Designing a nanobody against a Bradyrhizobium phasin

The target was a phasin family protein from an unclassified Bradyrhizobium, possibly just one domain of it. The site of interest was a helical surface that mixed charged and polar side chains with a few hydrophobic ones. The binder was a 113-residue nanobody. All structures and binding effects described here were computed, and none was measured.

Target sequence: MAESKSSIQIPEQVKEMVEKAIEQAEQGVYRLIEAADKLASVVPNPTTDFSKKLLSMGAQNMNAAFDHARNLLRCSDLQEAANLQAQFLNAQFETASRQLKELYDTPGSDVETSKKSIEIK

Starting nanobody: DVQLQASGGGSVQAGGSLRLSCVASQNVYDFFQMGWYRQVPGSQRERVALIYRDSTDYAGSVEGRFTISRDNAKNSIYLQMNNLKPEDSAVYYCRAIRGEIYWGQGTQVTVSS

The predicted pose of the binder on its target:
């Protein structure tokens, strides 16, 4: 009997299923972040800018994580996947450093509260 | 429901500029986040630029060359692309988030050397 050469189609369908699952998870996460953002905007308090900045950083980190998941879906070998993983880790380290600096400079941060406690001593 | 219409793509020589536009069916400030993704055939979509309230976020490969902006009067966001390179060639997609993720149709950008 003739062998079918259409077995390649099955991996593409699996990629599409996984991409849909990623998008559904992404949508769920954004719904939660959006709800928290609206709540932080409605309740007046001295840490509103800090809370909004934390939520923005969270959204930024989730965008990067979902982008990375999508990039791994396109990899065809372990070398490419390892390279993408290394690039992602390096980028996340730089992002964390930048985010910590922004939080340290933000009025109403926990760092400012900690500084006050130390100074009282 | 929510509709996004992207335009402004085309062909340009390396070093040139293009401006992409995305017109939304509602006020662009009503979205939690809007932005641009791009896709080369055979690859997954990659983030290009996002705008979230008062913040912007750019992929490292386009930072300093691309600028995202909003125009509330025209219900639009824009992507100003300067100093274009052949590796910027892709289909560019507008995306918006308001509880759900919405995608526009793509617009082709081709940069020749």
């Amino acid at each position: 009997m003739a062998e079918s050469k259409s077995s390649i189609q099955i991996p593409e369908q699996v990629k599409e299923m996984v991409e849909k699952a990623i998008e559904q998870a992404e949508q769920g996460v954004y719904r939660l972040i959006e709800a928290a953002d609206k709540l932080a905007s409605v309740v007046p308090n001295p840490t509103t800018d800090f809370s909004k900045k934390l939520l923005s950083m969270g959204a930024q980190n989730m965008n990067a994580a979902f982008d990375h998941a999508r990039n791994l879906l396109r990899c065809s070998d372990l070398q490419e996947a390892a390279n993408l993983q290394a690039q992602f880790l390096n980028a996340q380290f730089e992002t964390a450093s930048r985010q910590l600096k922004e939080l340290y400079d933000t009025p109403g941060s926990d760092v400012e509260t900690s500084k006050k406690s130390i100074e009282i001593k | 429901d929510v509709q996004l219409q992207a335009s402004g793509g085309g062909s340009v020589q390396a070093g040139g500029s293009l401006r992409l536009s995305c017109v939304a069916s509602q006020n662009v400030y009503d979205f939690f986040q809007m932005g641009w993704y791009r896709q080369v055939p055979g690859s997954q979509r990659e983030r290009v630029a996002l705008i979230y309230r008062d913040s912007t976020d750019y992929a490292g490969s386009v930072e300093g060359r691309f600028t995202i902006s909003r125009d509330n009067a025209k219900n639009s966001i824009y992507l100003q692309m300067n100093n274009l390179k052949p590796e910027d060639s892709a289909v560019y997609y507008c995306r918006a988030i308001r509880g759900e993720i919405y995608w526009g149709q793509g617009t082709q950008v081709t940069v020749s050397s």

Residues were numbered sequentially along each chain, without an antibody numbering scheme. Each trial was compared with the parent sequence, meaning the best design up to that point. The model could not place the starting nanobody on the target with confidence.

Trial 1. The binder received F32→P + R95→L + E100→Y, the first in CDR1 and the others in CDR3. None of the old residues had a known partner. Predicted binding was reduced, and the changes were dropped. The variant also lacked a reliable pose, so contacts offered no explanation.

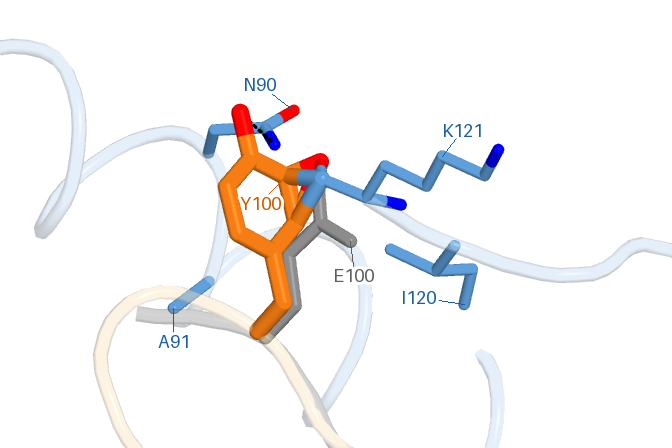
E100→Y near target N90, A91, I120 and K121, with the old binder laid onto the new pose, the old side chain in gray, the new one in orange and target residues in blue. Here and below, any dashes link polar atoms that lie close in one sampled model; some don't hold up in repeat predictions, and the text doesn't count them.

Trial 2. Next came V28→I + Y29→D + R98→V, two changes in CDR1 and one in CDR3, all at positions without established contacts. Computed binding stayed about level, and the parent sequence was retained. The placement remained uncertain, even with a charge added to one loop and removed from the other.

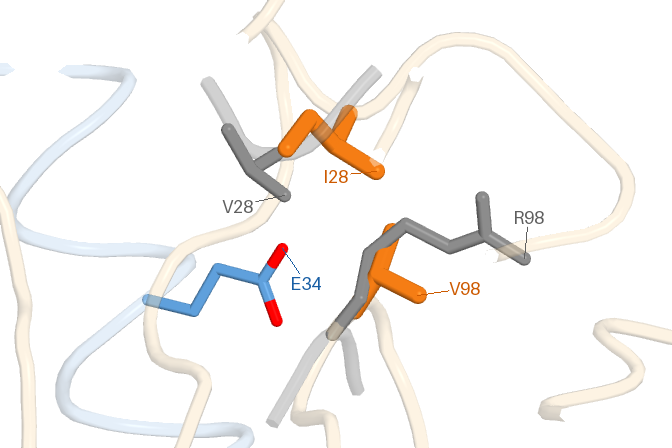
R98→V and V28→I, with target E34.

Trial 3. D57→E + R95→H + R98→E lengthened an acid in CDR2 and replaced two CDR3 arginines, none with an assignable partner. This variant was less likely to bind, by the model, and was set aside. The binder had become more negative, but without a dependable pose that could not be tied to the loss.

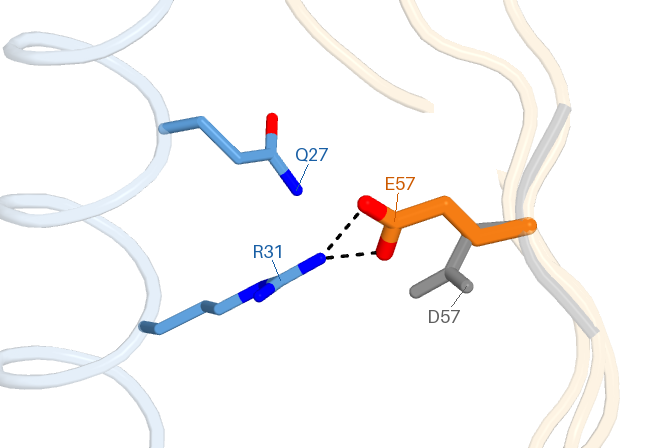
D57→E with target Q27 and R31, the old binder laid onto the new pose.

Trial 4. Y52→S + R95→M removed an aromatic ring from CDR2 and a positive charge from CDR3, again where contacts were unknown. Computed binding went down, so the parent sequence stood. No trustworthy pose emerged. Every losing variant so far had replaced binder R95, which suggested that it mattered, although it had never been changed alone.

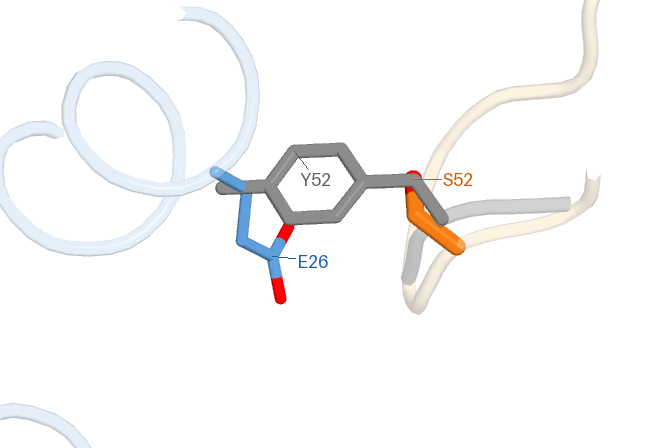
Y52→S with target E26, the old binder laid onto the new pose.

Trial 5. R98→I exchanged a CDR3 arginine with no defined partner for a branched hydrophobic residue. Predicted binding was essentially unchanged, and the change was not kept. The binder still had no settled position. As with valine in trial 2, losing this charge seemed to matter little at this stage.

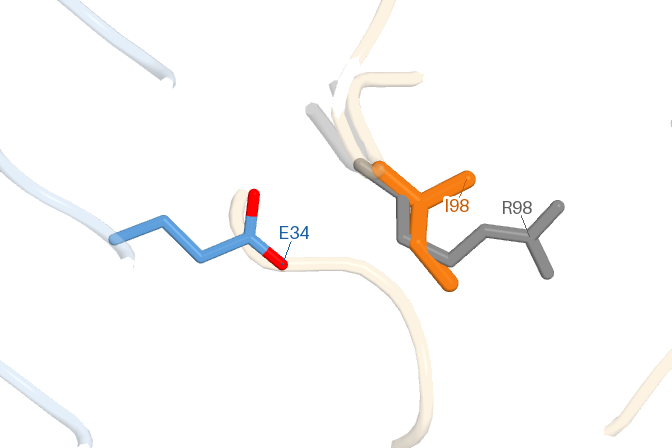
R98→I with target E34.

Trial 6. S55→L replaced a small polar CDR2 residue whose surroundings were undefined. Predicted binding was improved, and this design became the parent sequence. The model now placed the nanobody confidently, with its L55 resting against target S56. Leucine probably supplied a nonpolar surface that could reach the helix and help fix the loop there.

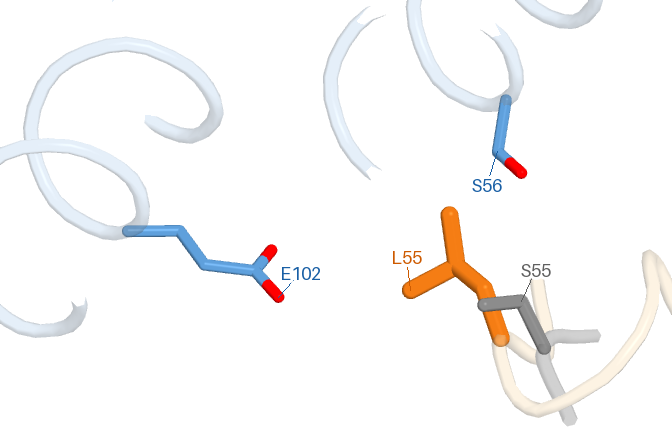
S55→L with target S56 and E102.

Trial 7. I97→L altered a CDR3 residue that lay against the ring of target Y30. The change was expected to reduce affinity and was discarded. With it, confidence in the pose disappeared. Leucine is the same size as isoleucine but branches one carbon farther from the backbone, so the likely issue was the shape of the side chain or of the loop.

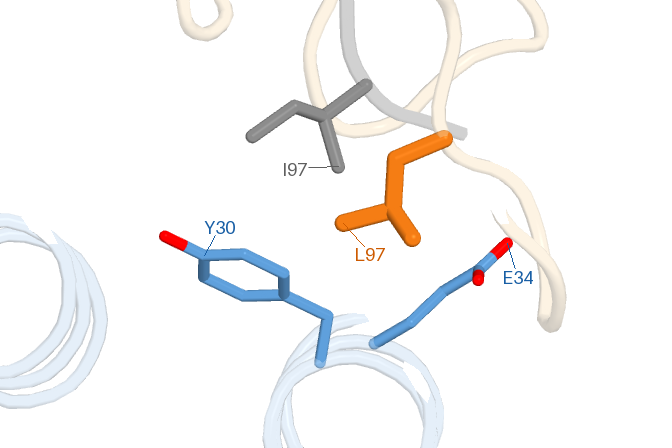
I97→L with target Y30 and E34.

Trial 8. Q33→E + T56→I changed a CDR1 glutamine that grazed target Y30 and N63, and a CDR2 threonine with no lasting contact. Computed binding went up, and both changes were carried forward. Neither new side chain held a steady contact. Elsewhere, binder L55 gained packing against target Q60, while binder F32 lost it against target E34. The benefit may have come from a small adjustment in how the binder sat, but the contacts did not single out either change.

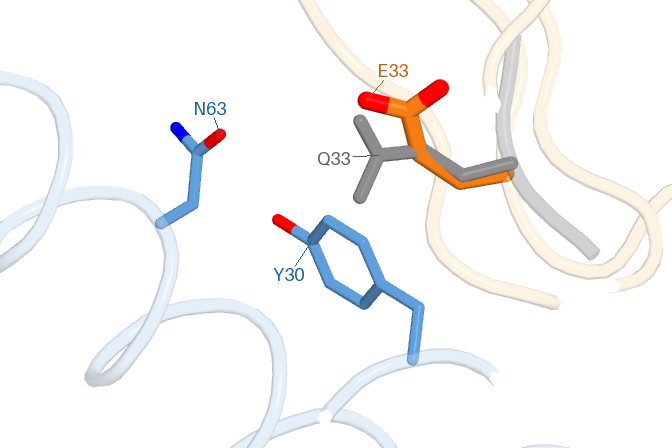
Q33→E with target Y30 and N63.

Trial 9. The changes were Y29→S + I97→V + E100→Q. In CDR1, Y29 had no regular partner; in CDR3, I97 leaned on target Y30 and E100 formed a salt bridge with target R31. Predicted binding was greatly improved, and all three entered the parent sequence. S29 stayed clear of the target, V97 kept the contact with Y30, and Q100 only brushed target Q27 and R31. Binder F32 now packed against target Y30 and E34, and binder E33 hydrogen-bonded to Y30, although binder R95 lost a hydrogen bond to target N63. A closer fit around Y30 plausibly outweighed the lost polar contacts, but the credit belonged to the set as a whole.

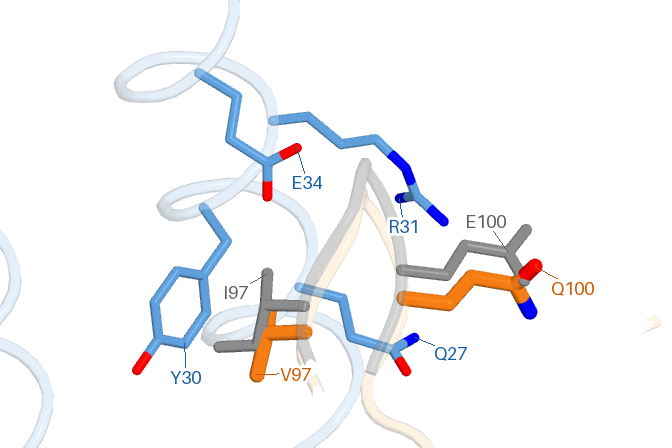
I97→V and E100→Q with target Q27, Y30, R31 and E34.

Trial 10. Y52→K replaced the CDR2 tyrosine that covered target S56, A59 and Q60. The model judged the variant less likely to bind, and tyrosine stayed. The lysine still lay along A59 and Q60 and made a backbone hydrogen bond with S56. A thin, flexible chain was probably a poor substitute for a broad ring on this uncharged patch.

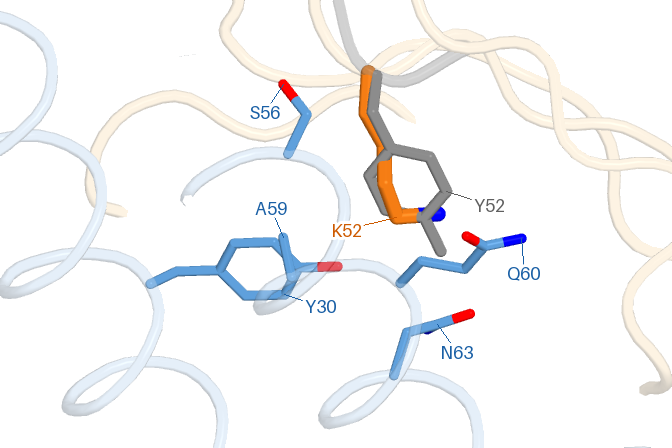
Y52→K with target Y30, S56, A59, Q60 and N63.

Trial 11. Y52→R + V97→L changed both the tyrosine over target S56, A59 and Q60 and the valine against target Y30. Computed binding fell sharply, and the pair was rejected. The model could no longer position the binder reliably. Both changes echoed earlier losses, a positive charge at 52 and leucine at 97, so either or both could have been responsible.

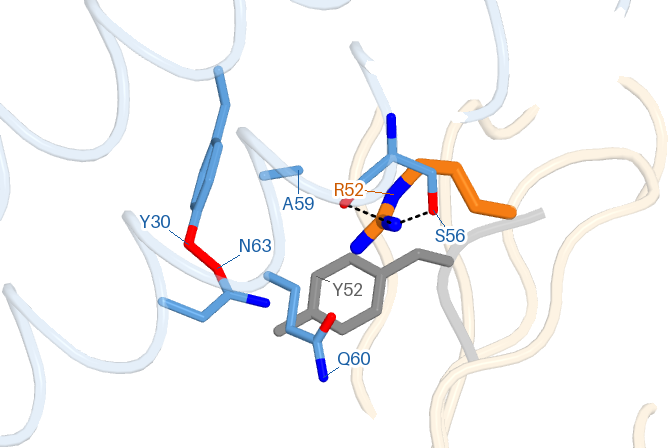
Y52→R with target Y30, S56, A59, Q60 and N63.

Trial 12. Y52→D put a short acid in place of the same ring on target S56, A59 and Q60. It was expected to reduce affinity greatly and was not adopted. The aspartate hydrogen-bonded to S56 but kept none of the packing, and binder D57 lost its hydrogen bond to target Q60. New packing of binder R53 on target K52, and relief of a like-charge approach between binder R95 and target R70, did not compensate. With both charges having fared badly, position 52 appeared to need a large neutral surface.

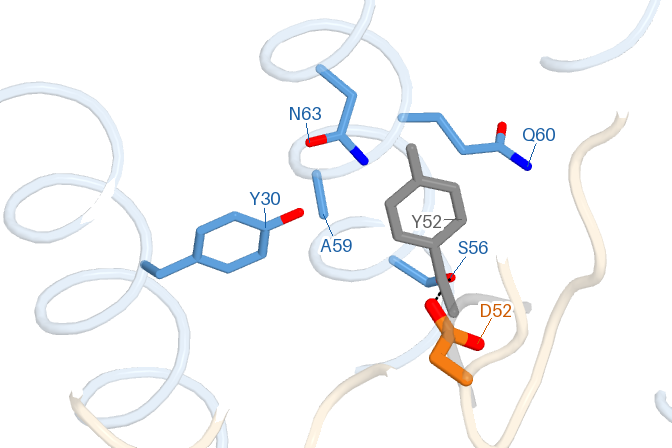
Y52→D with target Y30, S56, A59, Q60 and N63.

Trial 13. F32→H + E33→P + R53→L changed CDR1 and CDR2 together. F32 had nestled among target Y30, I33, E34, D37 and A59, while E33 had packed against and hydrogen-bonded to Y30. R53 had formed a salt bridge with target D37, close to the like charge of target K52. Predicted binding dropped steeply, leaving the parent sequence in place. H32 scarcely reached Y30, P33 kept the packing without the hydrogen bond, and L53 had no stable partner. Binder E63, R95 and I101 also lost polar contacts with target R98, Y30 and Q27, respectively. Losing the phenylalanine's broad packing was a plausible cause, though the three effects could not be separated.

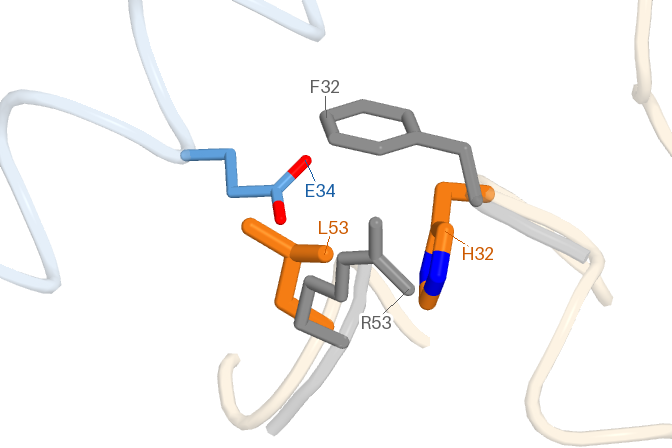
F32→H and R53→L with target E34, the old binder laid onto the new pose.

Trial 14. Y52→K + D57→N altered the tyrosine on target S56, A59 and Q60 and the CDR2 aspartate that packed against and hydrogen-bonded to Q60. By the model, this design was far less likely to bind, and it was abandoned. The binder took a different pose, in which its K52 formed a salt bridge with target E26, lay against target Y30 and N63, and hydrogen-bonded to N63. Binder N57 hydrogen-bonded to target S56, including its backbone. The loss exceeded that from lysine alone, suggesting that D57 had helped hold CDR2 at Q60.

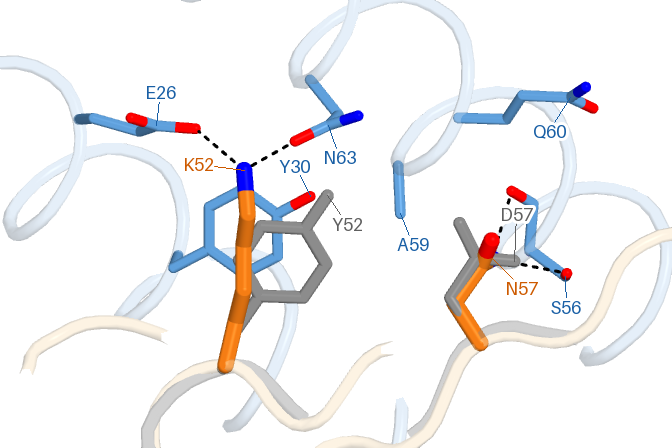
Y52→K and D57→N with target E26, Y30, S56, A59, Q60 and N63, the old binder laid onto the new pose.

Trial 15. L55→R replaced the CDR2 leucine that sat against target S56, M57 and Q60. Computed binding went down, so leucine was retained. The arginine preserved that packing and added a hydrogen bond to S56 and a salt bridge with target E102. The contacts alone therefore did not explain the loss. Perhaps restraining a long charged chain and stripping away its water cost more than the new bonds returned.

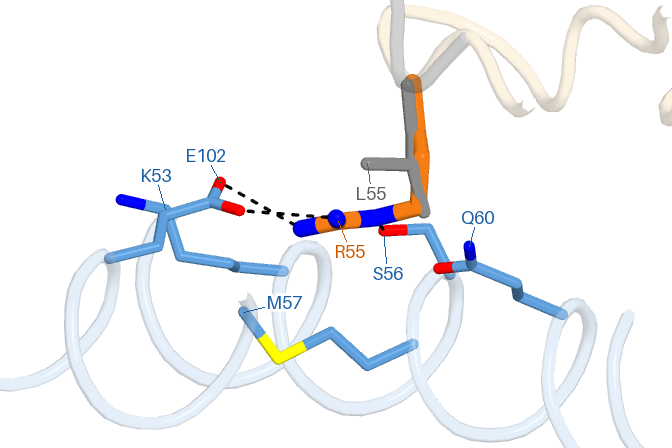
L55→R with target K53, S56, M57, Q60 and E102.

Trial 16. L55→Y + R98→D changed the leucine on target S56, M57 and Q60 and the CDR3 arginine that lightly touched target E34. Predicted binding was much reduced, and neither change was kept. Y55 retained the packing, extended it to target E102 and hydrogen-bonded to Q60, while D98 brought a negative charge close to E34. Binder F32 left target Y30 and E34 and gained contact with target L55, and binder Y37 lost its hydrogen bond to target N63. Binder E33 gained a hydrogen bond to N63, and binder R47 a salt bridge with target D67. Charge repulsion, the bulkier ring or both may have shifted the binder away from its fit around Y30.

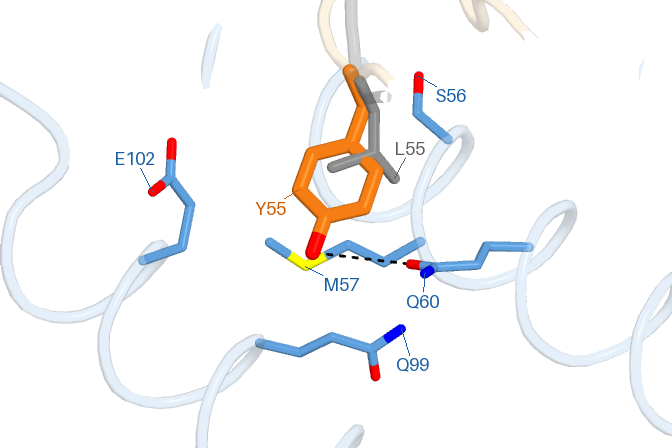
L55→Y with target S56, M57, Q60, Q99 and E102.

The best design overall came from trial 9 and carried Y29→S + Q33→E + S55→L + T56→I + I97→V + E100→Q. It had a confidently modelled interface and far better predicted binding than the start.

Final nanobody: DVQLQASGGGSVQAGGSLRLSCVASQNVSDFFEMGWYRQVPGSQRERVALIYRDLIDYAGSVEGRFTISRDNAKNSIYLQMNNLKPEDSAVYYCRAVRGQIYWGQGTQVTVSS

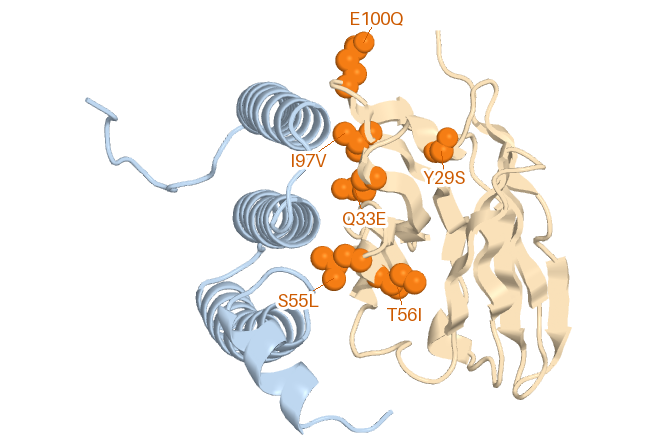
The whole final complex, with the target in pale blue, the binder in pale orange and side chains that differ from the start as orange spheres.

The predictions favored a binder that packed against two neighboring patches. Around target Y30, they favored an aromatic residue at binder 32, a hydrogen-bonding glutamate at 33 and a beta-branched hydrophobic residue at 97, although the first two were changed only in combinations. Along target S56 to Q60, they favored tyrosine at binder 52, a medium-sized aliphatic side chain such as leucine at 55, and probably aspartate at 57.

Further contacts, never tested singly, surrounded this core. Binder R53, R95 and E63 formed salt bridges with target D37, E26 and R98, respectively. In the framework, binder Y37 hydrogen-bonded to target N63 and D67, and binder Q44 lay against target R74. Binder G99 and I101 added backbone hydrogen bonds, the former with target R31 and E34 and the latter with target Q27.

The predictions disfavored charged residues at binder 52, arginine at 55 and leucine at 97, and less certainly tyrosine at 55, an acid at 98 or the loss of R95. On this surface, they favored well-fitted packing over extra salt bridges and hydrogen bonds.